Interviewer: The target is a DUF5615 domain-containing protein from Candidatus Curtissbacteria: MLVPKAISDEQVALISKKDKRILITKDEDFTEYSQDAIFGVIWLRIPQSDLKVLLSSFEKLLSAGESFSNKLVILKSNTWDILELGSWE

The starting nanobody, numbered sequentially along its chain, is: QVQLVESGGGLVRTGGSLRLSCAASGSNPRIPLAKWYRQAPGLQREWIATIFYNGVTVYASSVEGRFTGSRENEETVYLYLNNLEPEDTAVYYCEVRLKGDRGRYWGQGTQVTVSS

Predicted complex (target, then binder):
């Protein structure tokens, strides 16, 4: 019986912070991390079945010239919200 | 010492509506982040909504369009449940962060029962 090893949420956050990489995820669990624990998050709220909308929305976000470090970006179809990570602390 | 109280649950018929509230009490608490969860007997807890400090609200696909989260003030958030179905029957929980406190706070839950 094979059981796949899962990287814990804490390990993913550590990698993001250590390597200064933005985490792109559908997972709600990463929306509560502070700037000390994660570098930045883009939280996808676009149906995965609509790849065209996903790609166009990403292109619009990237073209806007926003900095994503220390941010939680909630990416929706052709729009987004930006919040400061850990501002709830 | 801070306590969270969920309220507003009850028995409603299919198609009915309820308003749940989640209120923090204690030494001037403020809620910058609130999440709503629900749990039916024997099932895993399900995230259903997050309400951020600036009023931005995000929903699980299972409830989007039917449930609406809102912030009354810094101490109280609501979840409006509309077009309820029997599958929405569960204990509903509010989990919050409080300003200046790293802890997570949960209430005791409020039961929602939807009859056919």
């Amino acid at each position: 019986m094979l059981v796949p090893k899962a990287i814990s949420d804490e390990q993913v956050a550590l990698i993001s912070k250590k390597d200064k990489r933005i985490l792109i995820t559908k997972d709600e669990d990463f929306t509560e991390y502070s700037q000390d624990a994660i570098f930045g998050v883009i939280w996808l709220r676009i149906p995965q079945s609509d790849l065209k909308v996903l790609l166009s929305s990403f292109e619009k976000l990237l073209s806007a010239g926003e900095s994503f470090s220390n941010k939680l970006v909630i990416l929706k179809s052709n729009t987004w919200d930006i919040l400061e990570l850990g501002s709830w602390e | 010492q801070v306590q969270l109280v969920e309220s507003g649950g009850g028995l409603v018929r299919t198609g009915g509506s309820l308003r749940l509230s989640c209120a923090a009490s204690g030494s001037n608490p403020r809620i910058p982040l609130a999440k709503w969860y629900r749990q039916a007997p024997g099932l895993q807890r399900e995230w259903i909504a997050t309400i951020f400090y600036n009023g931005v609200t995000v929903y699980a696909s299972s409830v989007e369009g039917r449930f609406t989260g809102s912030r009354e003030n810094e101490e109280t958030v609501y979840l409006y449940l509309n077009n309820l179905e029997p599958e929405d029957t569960a204990v509903y929980y509010c989990e919050v962060r409080l300003k200046g406190d790293r802890g997570r706070y949960w209430g005791q839950g409020t039961q929602v029962t939807v009859s056919s």

Designer: Every structure and outcome here is a computed prediction, presumably a sensible guess, and none is a measurement.

Interviewer: What do the binder substitutions V58D and K99Y do?

Designer: The design ranks far worse, with no reliable placement on the target. Val58 sits against target Trp43, Arg45 and Ile74, where burying a charge is probably costly. Replacing Lys99, which hydrogen-bonds to the target backbone, may also contribute.

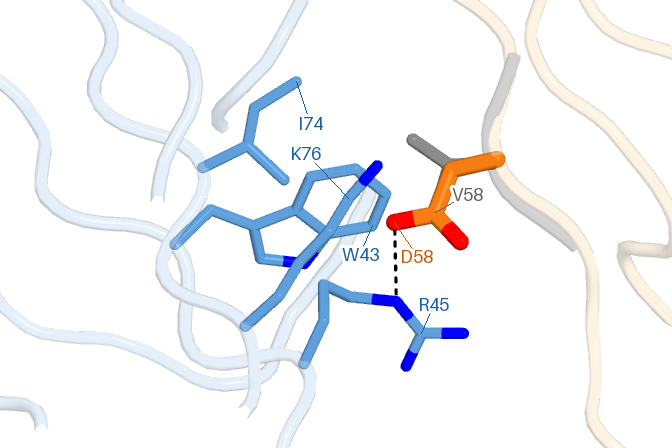
V58D, with the old side chain gray, the new one orange, and target Trp43, Arg45 and Ile74 blue. These views use one predicted model apiece and draw its polar contacts as dashes; a bond that most other predictions lack is treated as absent in the text.

Interviewer: What about E95N, R97S and K99P?

Designer: This design is predicted to bind better and becomes the parent for further substitutions. Asn95 removes a negative charge beside target Glu32, while Ser97 gives up a salt bridge to it. Pro99 trades backbone hydrogen bonds for packing against target Trp88 and Glu89. Less repulsion may help, but no substitution is isolated.

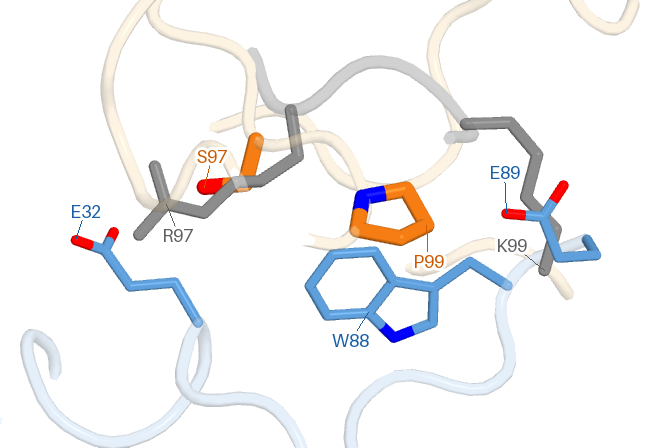
K99P and R97S near target Glu32, Trp88 and Glu89, with the old binder laid onto the new pose.

Interviewer: And L33Y with Y59L?

Designer: That ranks worse, so the parent stays. Position 59 keeps its backbone hydrogen bond to target Arg45, and the new tyrosine adds contact with target Thr31. However, binder Arg102 loses its contacts with target Glu10, Glu32 and Tyr33, which may outweigh that gain.

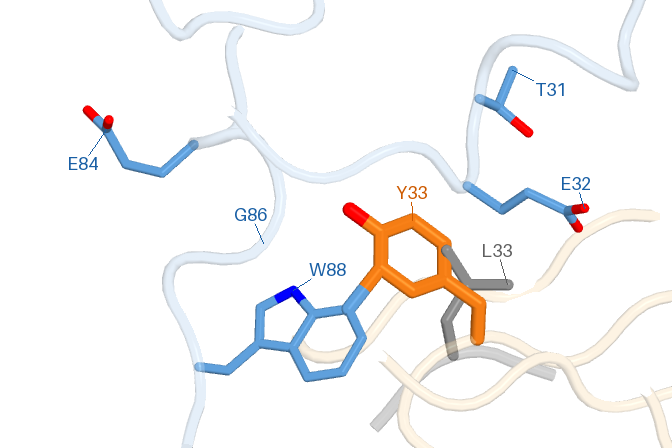
L33Y beside target Thr31, Glu32 and Trp88.

Interviewer: Suppose L33Y comes with G103R instead?

Designer: It is again inferior by the score. The tyrosine hydrogen-bonds to the backbone of target Glu32, but binder Arg102 stops packing there, and Arg103 finds no lasting partner. Both designs hint that leucine fits position 33 better.

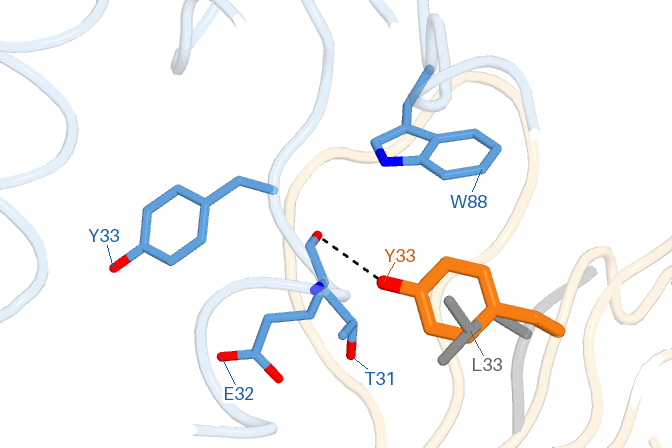
L33Y with target Thr31, Glu32, Tyr33 and Trp88.

Interviewer: How do F52V, N54S and R102Y fare?

Designer: Predicted binding is far worse, and the pose becomes uncertain. Phe52 covers target Thr31, Trp43, Leu72, Ile74 and Leu83, a largely hydrophobic patch that valine is probably too small to fill. Tyrosine also lacks the charge for Arg102's salt bridge to target Glu10.

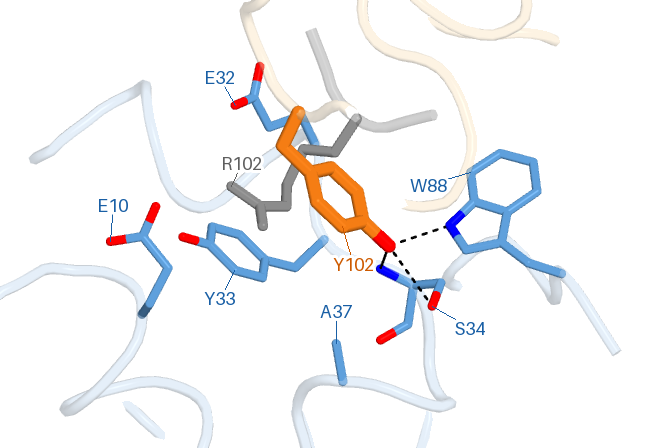
R102Y near target Glu10, Glu32 and Tyr33.

Interviewer: What happens with P32V, V58F and R102W?

Designer: The design ranks far worse, with no dependable complex to inspect. Phenylalanine may be too bulky for Val58's place beside target Trp43, though Pro32, which rests on target Trp88, and the charged Arg102 are also replaced.

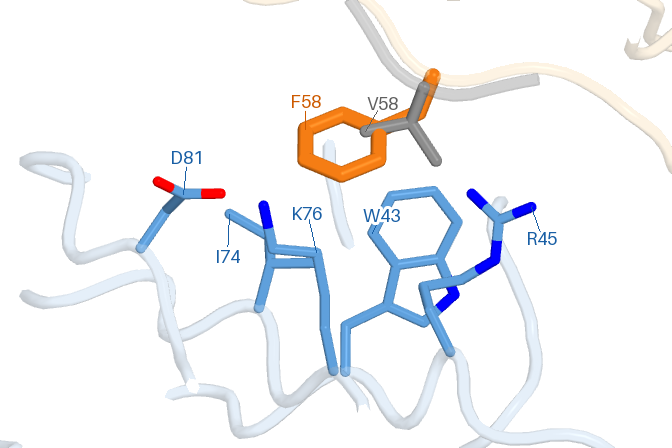
V58F beside target Trp43, Arg45 and Ile74.

Interviewer: And R30K with S97N?

Designer: It is predicted to bind worse. Lysine keeps Arg30's charge but loses its salt bridge to target Glu89, perhaps through shorter reach. Asn97 only grazes target Glu32, and binder Arg102 loses its salt bridge and packing.

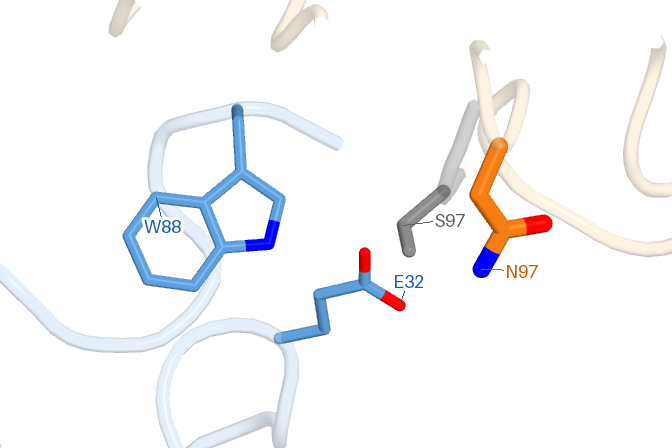
S97N near target Glu32 and Trp88.

Interviewer: What about K35R, N54F and N95K?

Designer: That is far inferior by the score, and no convincing pose emerges. Lys35 forms a salt bridge with target Glu32 and hydrogen bonds with target Thr31 and the Glu28 backbone. Arginine may not fit that arrangement, especially with another positive charge arriving at 95.

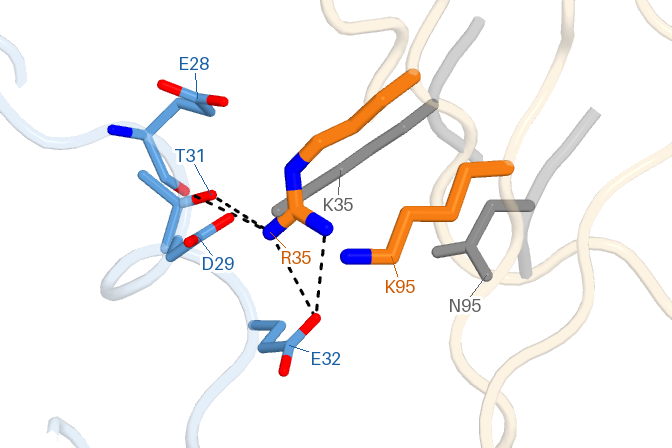
K35R and N95K beside target Glu28, Asp29, Thr31 and Glu32.

Interviewer: How about L33W, F52Y and V58Y?

Designer: They rank far worse, leaving the binder's position unresolved. All three enlarge side chains already packed against the target, so crowding is a plausible cause. The tyrosines also bring hydroxyls to a mostly nonpolar surface.

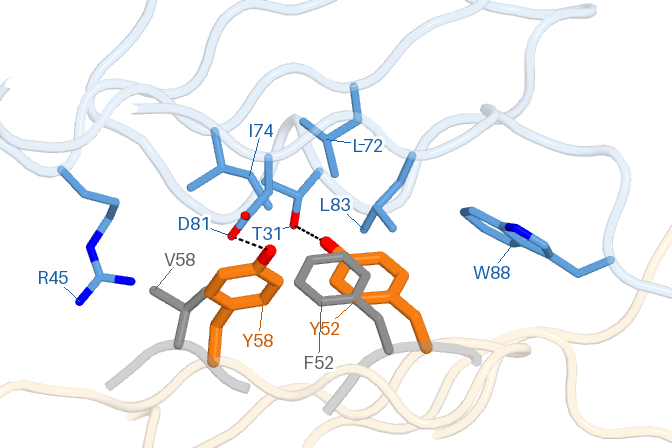
F52Y and V58Y near target Arg45, Leu72, Ile74 and Leu83.

Interviewer: What do P32F and T50S do?

Designer: The design is superior by the score and becomes the parent. Where proline contacts only target Trp88, Phe32 also reaches Leu85 and Gly86 in that loop. Ser50 gives up a marginal contact. Elsewhere, binder Asn54 meets target Leu83 and Arg104 regains a salt bridge to target Glu32, although Arg102 loses its own to target Glu10. The benefit may therefore be distributed.

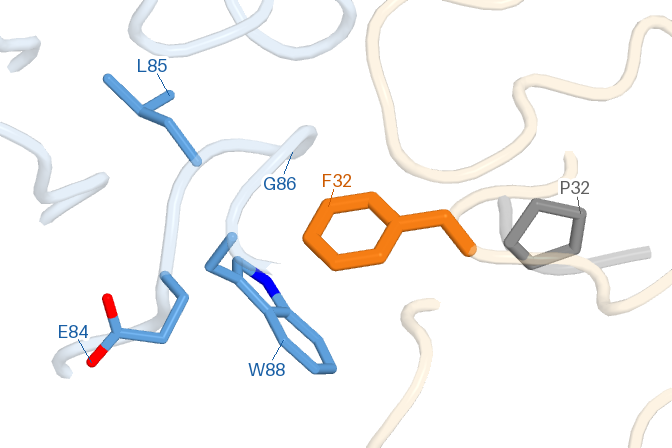
P32F beside target Leu85, Gly86 and Trp88.

Interviewer: And F32Y, K35Y and D101Y?

Designer: The design is predicted to bind far worse. The tyrosines at 32 and 35 form new hydrogen bonds, but packing against target Leu85 and Trp88 goes, as do Lys35's salt bridge to target Glu32 and Asp101's hydrogen bond to target Ser34. Neutral hydrogen bonds may be a poor replacement for that charge pair.

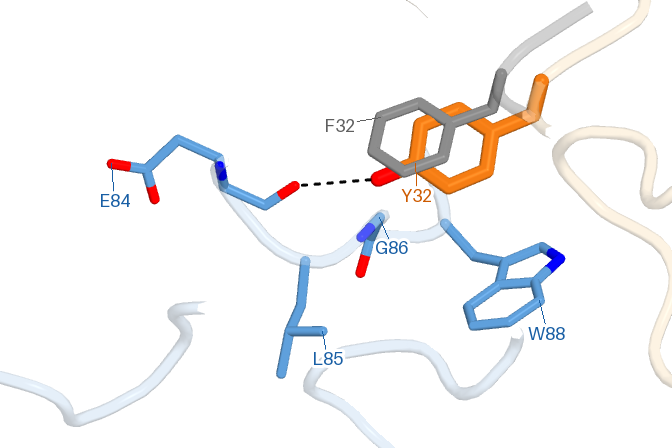
F32Y with target Glu84, Leu85, Gly86 and Trp88.

Interviewer: What comes of F52W, V56P and D101G?

Designer: They rank worse. Trp52 covers the same patch as phenylalanine, Pro56 contacts target Leu83 instead of Asp81, and Gly101 loses the bond to target Ser34. Binder Tyr53 also lets go of target Leu83 and Glu84, suggesting that its loop is disturbed.

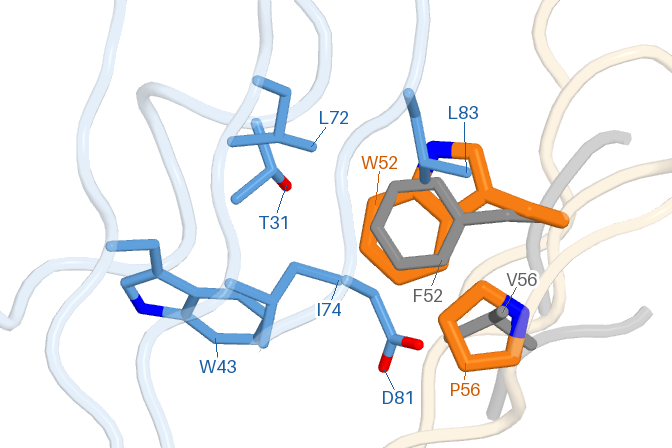
F52W and V56P near target Trp43, Ile74, Asp81 and Leu83.

Interviewer: How does K35M with Y53F compare?

Designer: It is far inferior by the score. Methionine lies against target Glu28 and Glu32 but cannot form a salt bridge. Phe53 loses tyrosine's hydrogen bond to the target Glu84 backbone and its packing with Leu83. Either loss could matter.

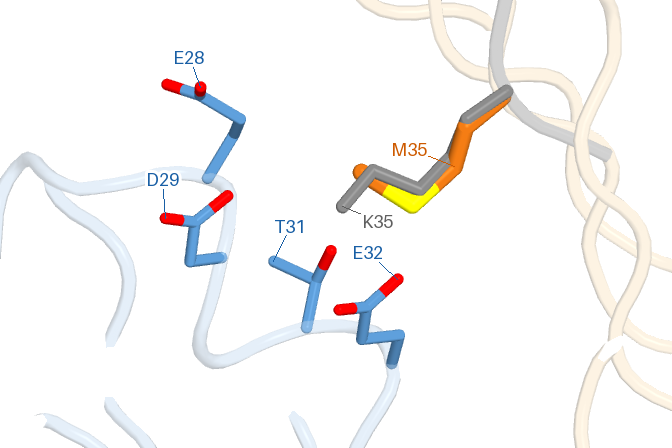
K35M beside target Glu28, Asp29 and Glu32.

Interviewer: What about F32A, N95E and S97R?

Designer: This design ranks far worse. Ala32 retains only target Trp88. The restored Arg97 forms salt bridges with target Glu32 and Glu89, but Glu95 again puts a negative charge beside that Glu32, a likely penalty.

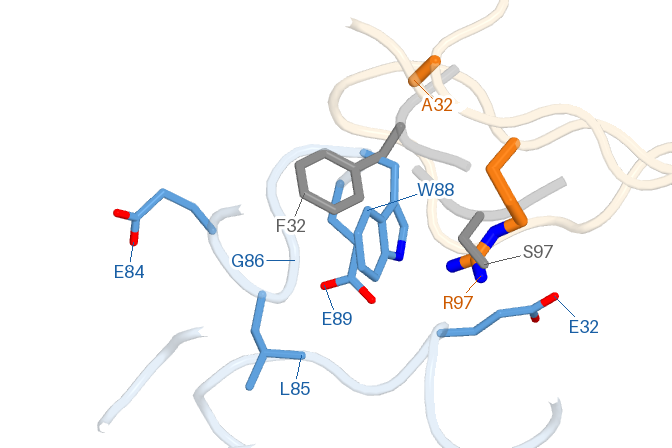
F32A and S97R near target Glu32, Trp88 and Glu89.

Interviewer: And F32L with K35S?

Designer: Predicted binding is far worse. Neither new side chain holds a contact with the target, so both Phe32's loop packing and Lys35's salt bridge disappear.

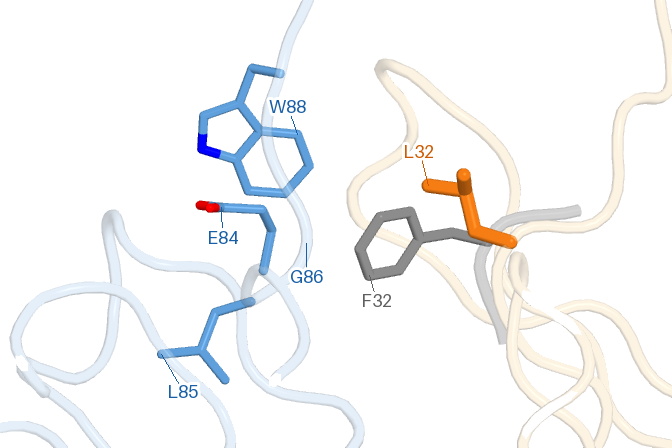
F32L beside target Leu85, Gly86 and Trp88.

Interviewer: What if F32A is paired with D101S?

Designer: It ranks about the same, and the parent stays. Ala32 loses the loop contacts, while Ser101 sheds both the bond to target Ser34 and a like charge near target Asp36. Either these effects offset each other or Phe32 matters little. This suggests that the accompanying substitutions weigh heavily in the large drops seen when Phe32 is replaced.

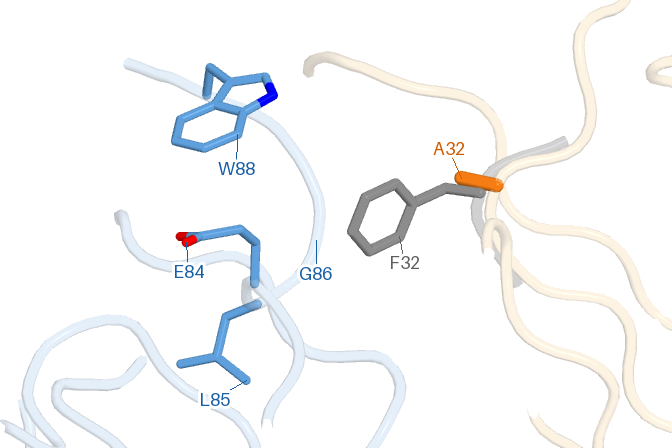
F32A with target Leu85, Gly86 and Trp88.

Interviewer: How do V58L, G100P and R104H fare?

Designer: They rank far worse, without a trustworthy pose. Even leucine may be the wrong shape for Val58's site, but proline also restricts the binder loop near target Gly86 and Ser87, and histidine is unlikely to preserve Arg104's salt bridge.

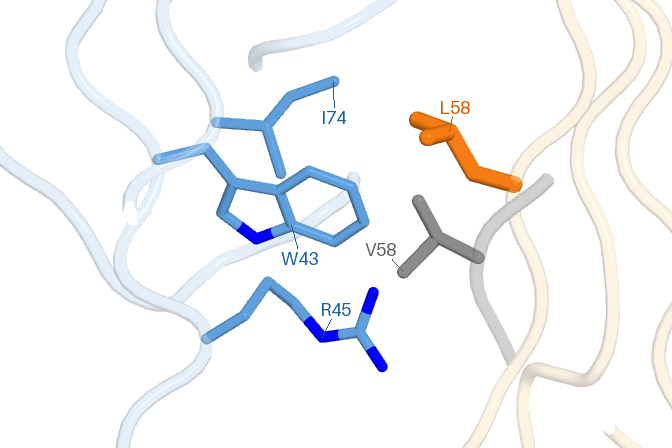
V58L beside target Trp43, Arg45 and Ile74.

Interviewer: And Y59F with P99W?

Designer: The design is predicted to bind better, and both substitutions are kept. Phe59 retains the bond to target Arg45, which uses its backbone and needs no hydroxyl. Trp99 lies against target Gly86 and Ser87, where proline meets Glu89. Binder Lys35 gains a salt bridge to target Asp29, while Leu33 reaches target Thr31 and Arg102 reaches target Trp88. The broad indole may help seat the loop, though its effect is not isolated.

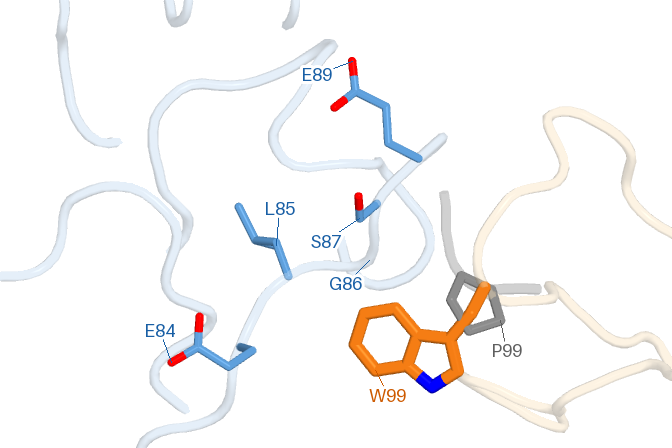
P99W near target Gly86, Ser87 and Glu89.

Interviewer: Which design is best overall?

Designer: That one, which ranks far better than the start and has a confidently predicted interface. It carries P32F, T50S, Y59F, E95N, R97S and K99W: QVQLVESGGGLVRTGGSLRLSCAASGSNPRIFLAKWYRQAPGLQREWIASIFYNGVTVFASSVEGRFTGSRENEETVYLYLNNLEPEDTAVYYCNVSLWGDRGRYWGQGTQVTVSS

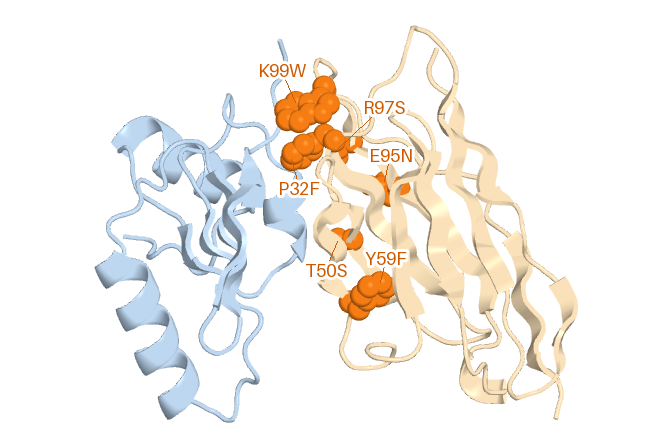
The final complex, with the target pale blue, the binder pale orange and side chains that differ from the start as orange spheres.

Interviewer: What does this target want from a binder?

Designer: The substitutions come in groups, so preferences at single positions are inferences. The predictions favor closely fitted hydrophobic side chains over the target's Trp43, Leu72, Ile74 and Leu83 patch, supplied by binder Trp47, Phe52 and Val58. Every design replacing Val58 loses a reliable pose, and every one replacing Phe52 ranks lower.

At the target's acidic helix, they favor binder Lys35 paired with Asp29 and Glu32, supported by Arg104, with leucine at 33 and a neutral residue at 95. Along target residues 83 to 88, they favor Tyr53 with its hydrogen bond and Trp99 for packing. Phe32 packs there too but appears replaceable.

The predictions argue against charge or extra bulk at 58, resizing the ring at 52, replacing Lys35 even with arginine, and placing an acidic side chain beside target Glu32.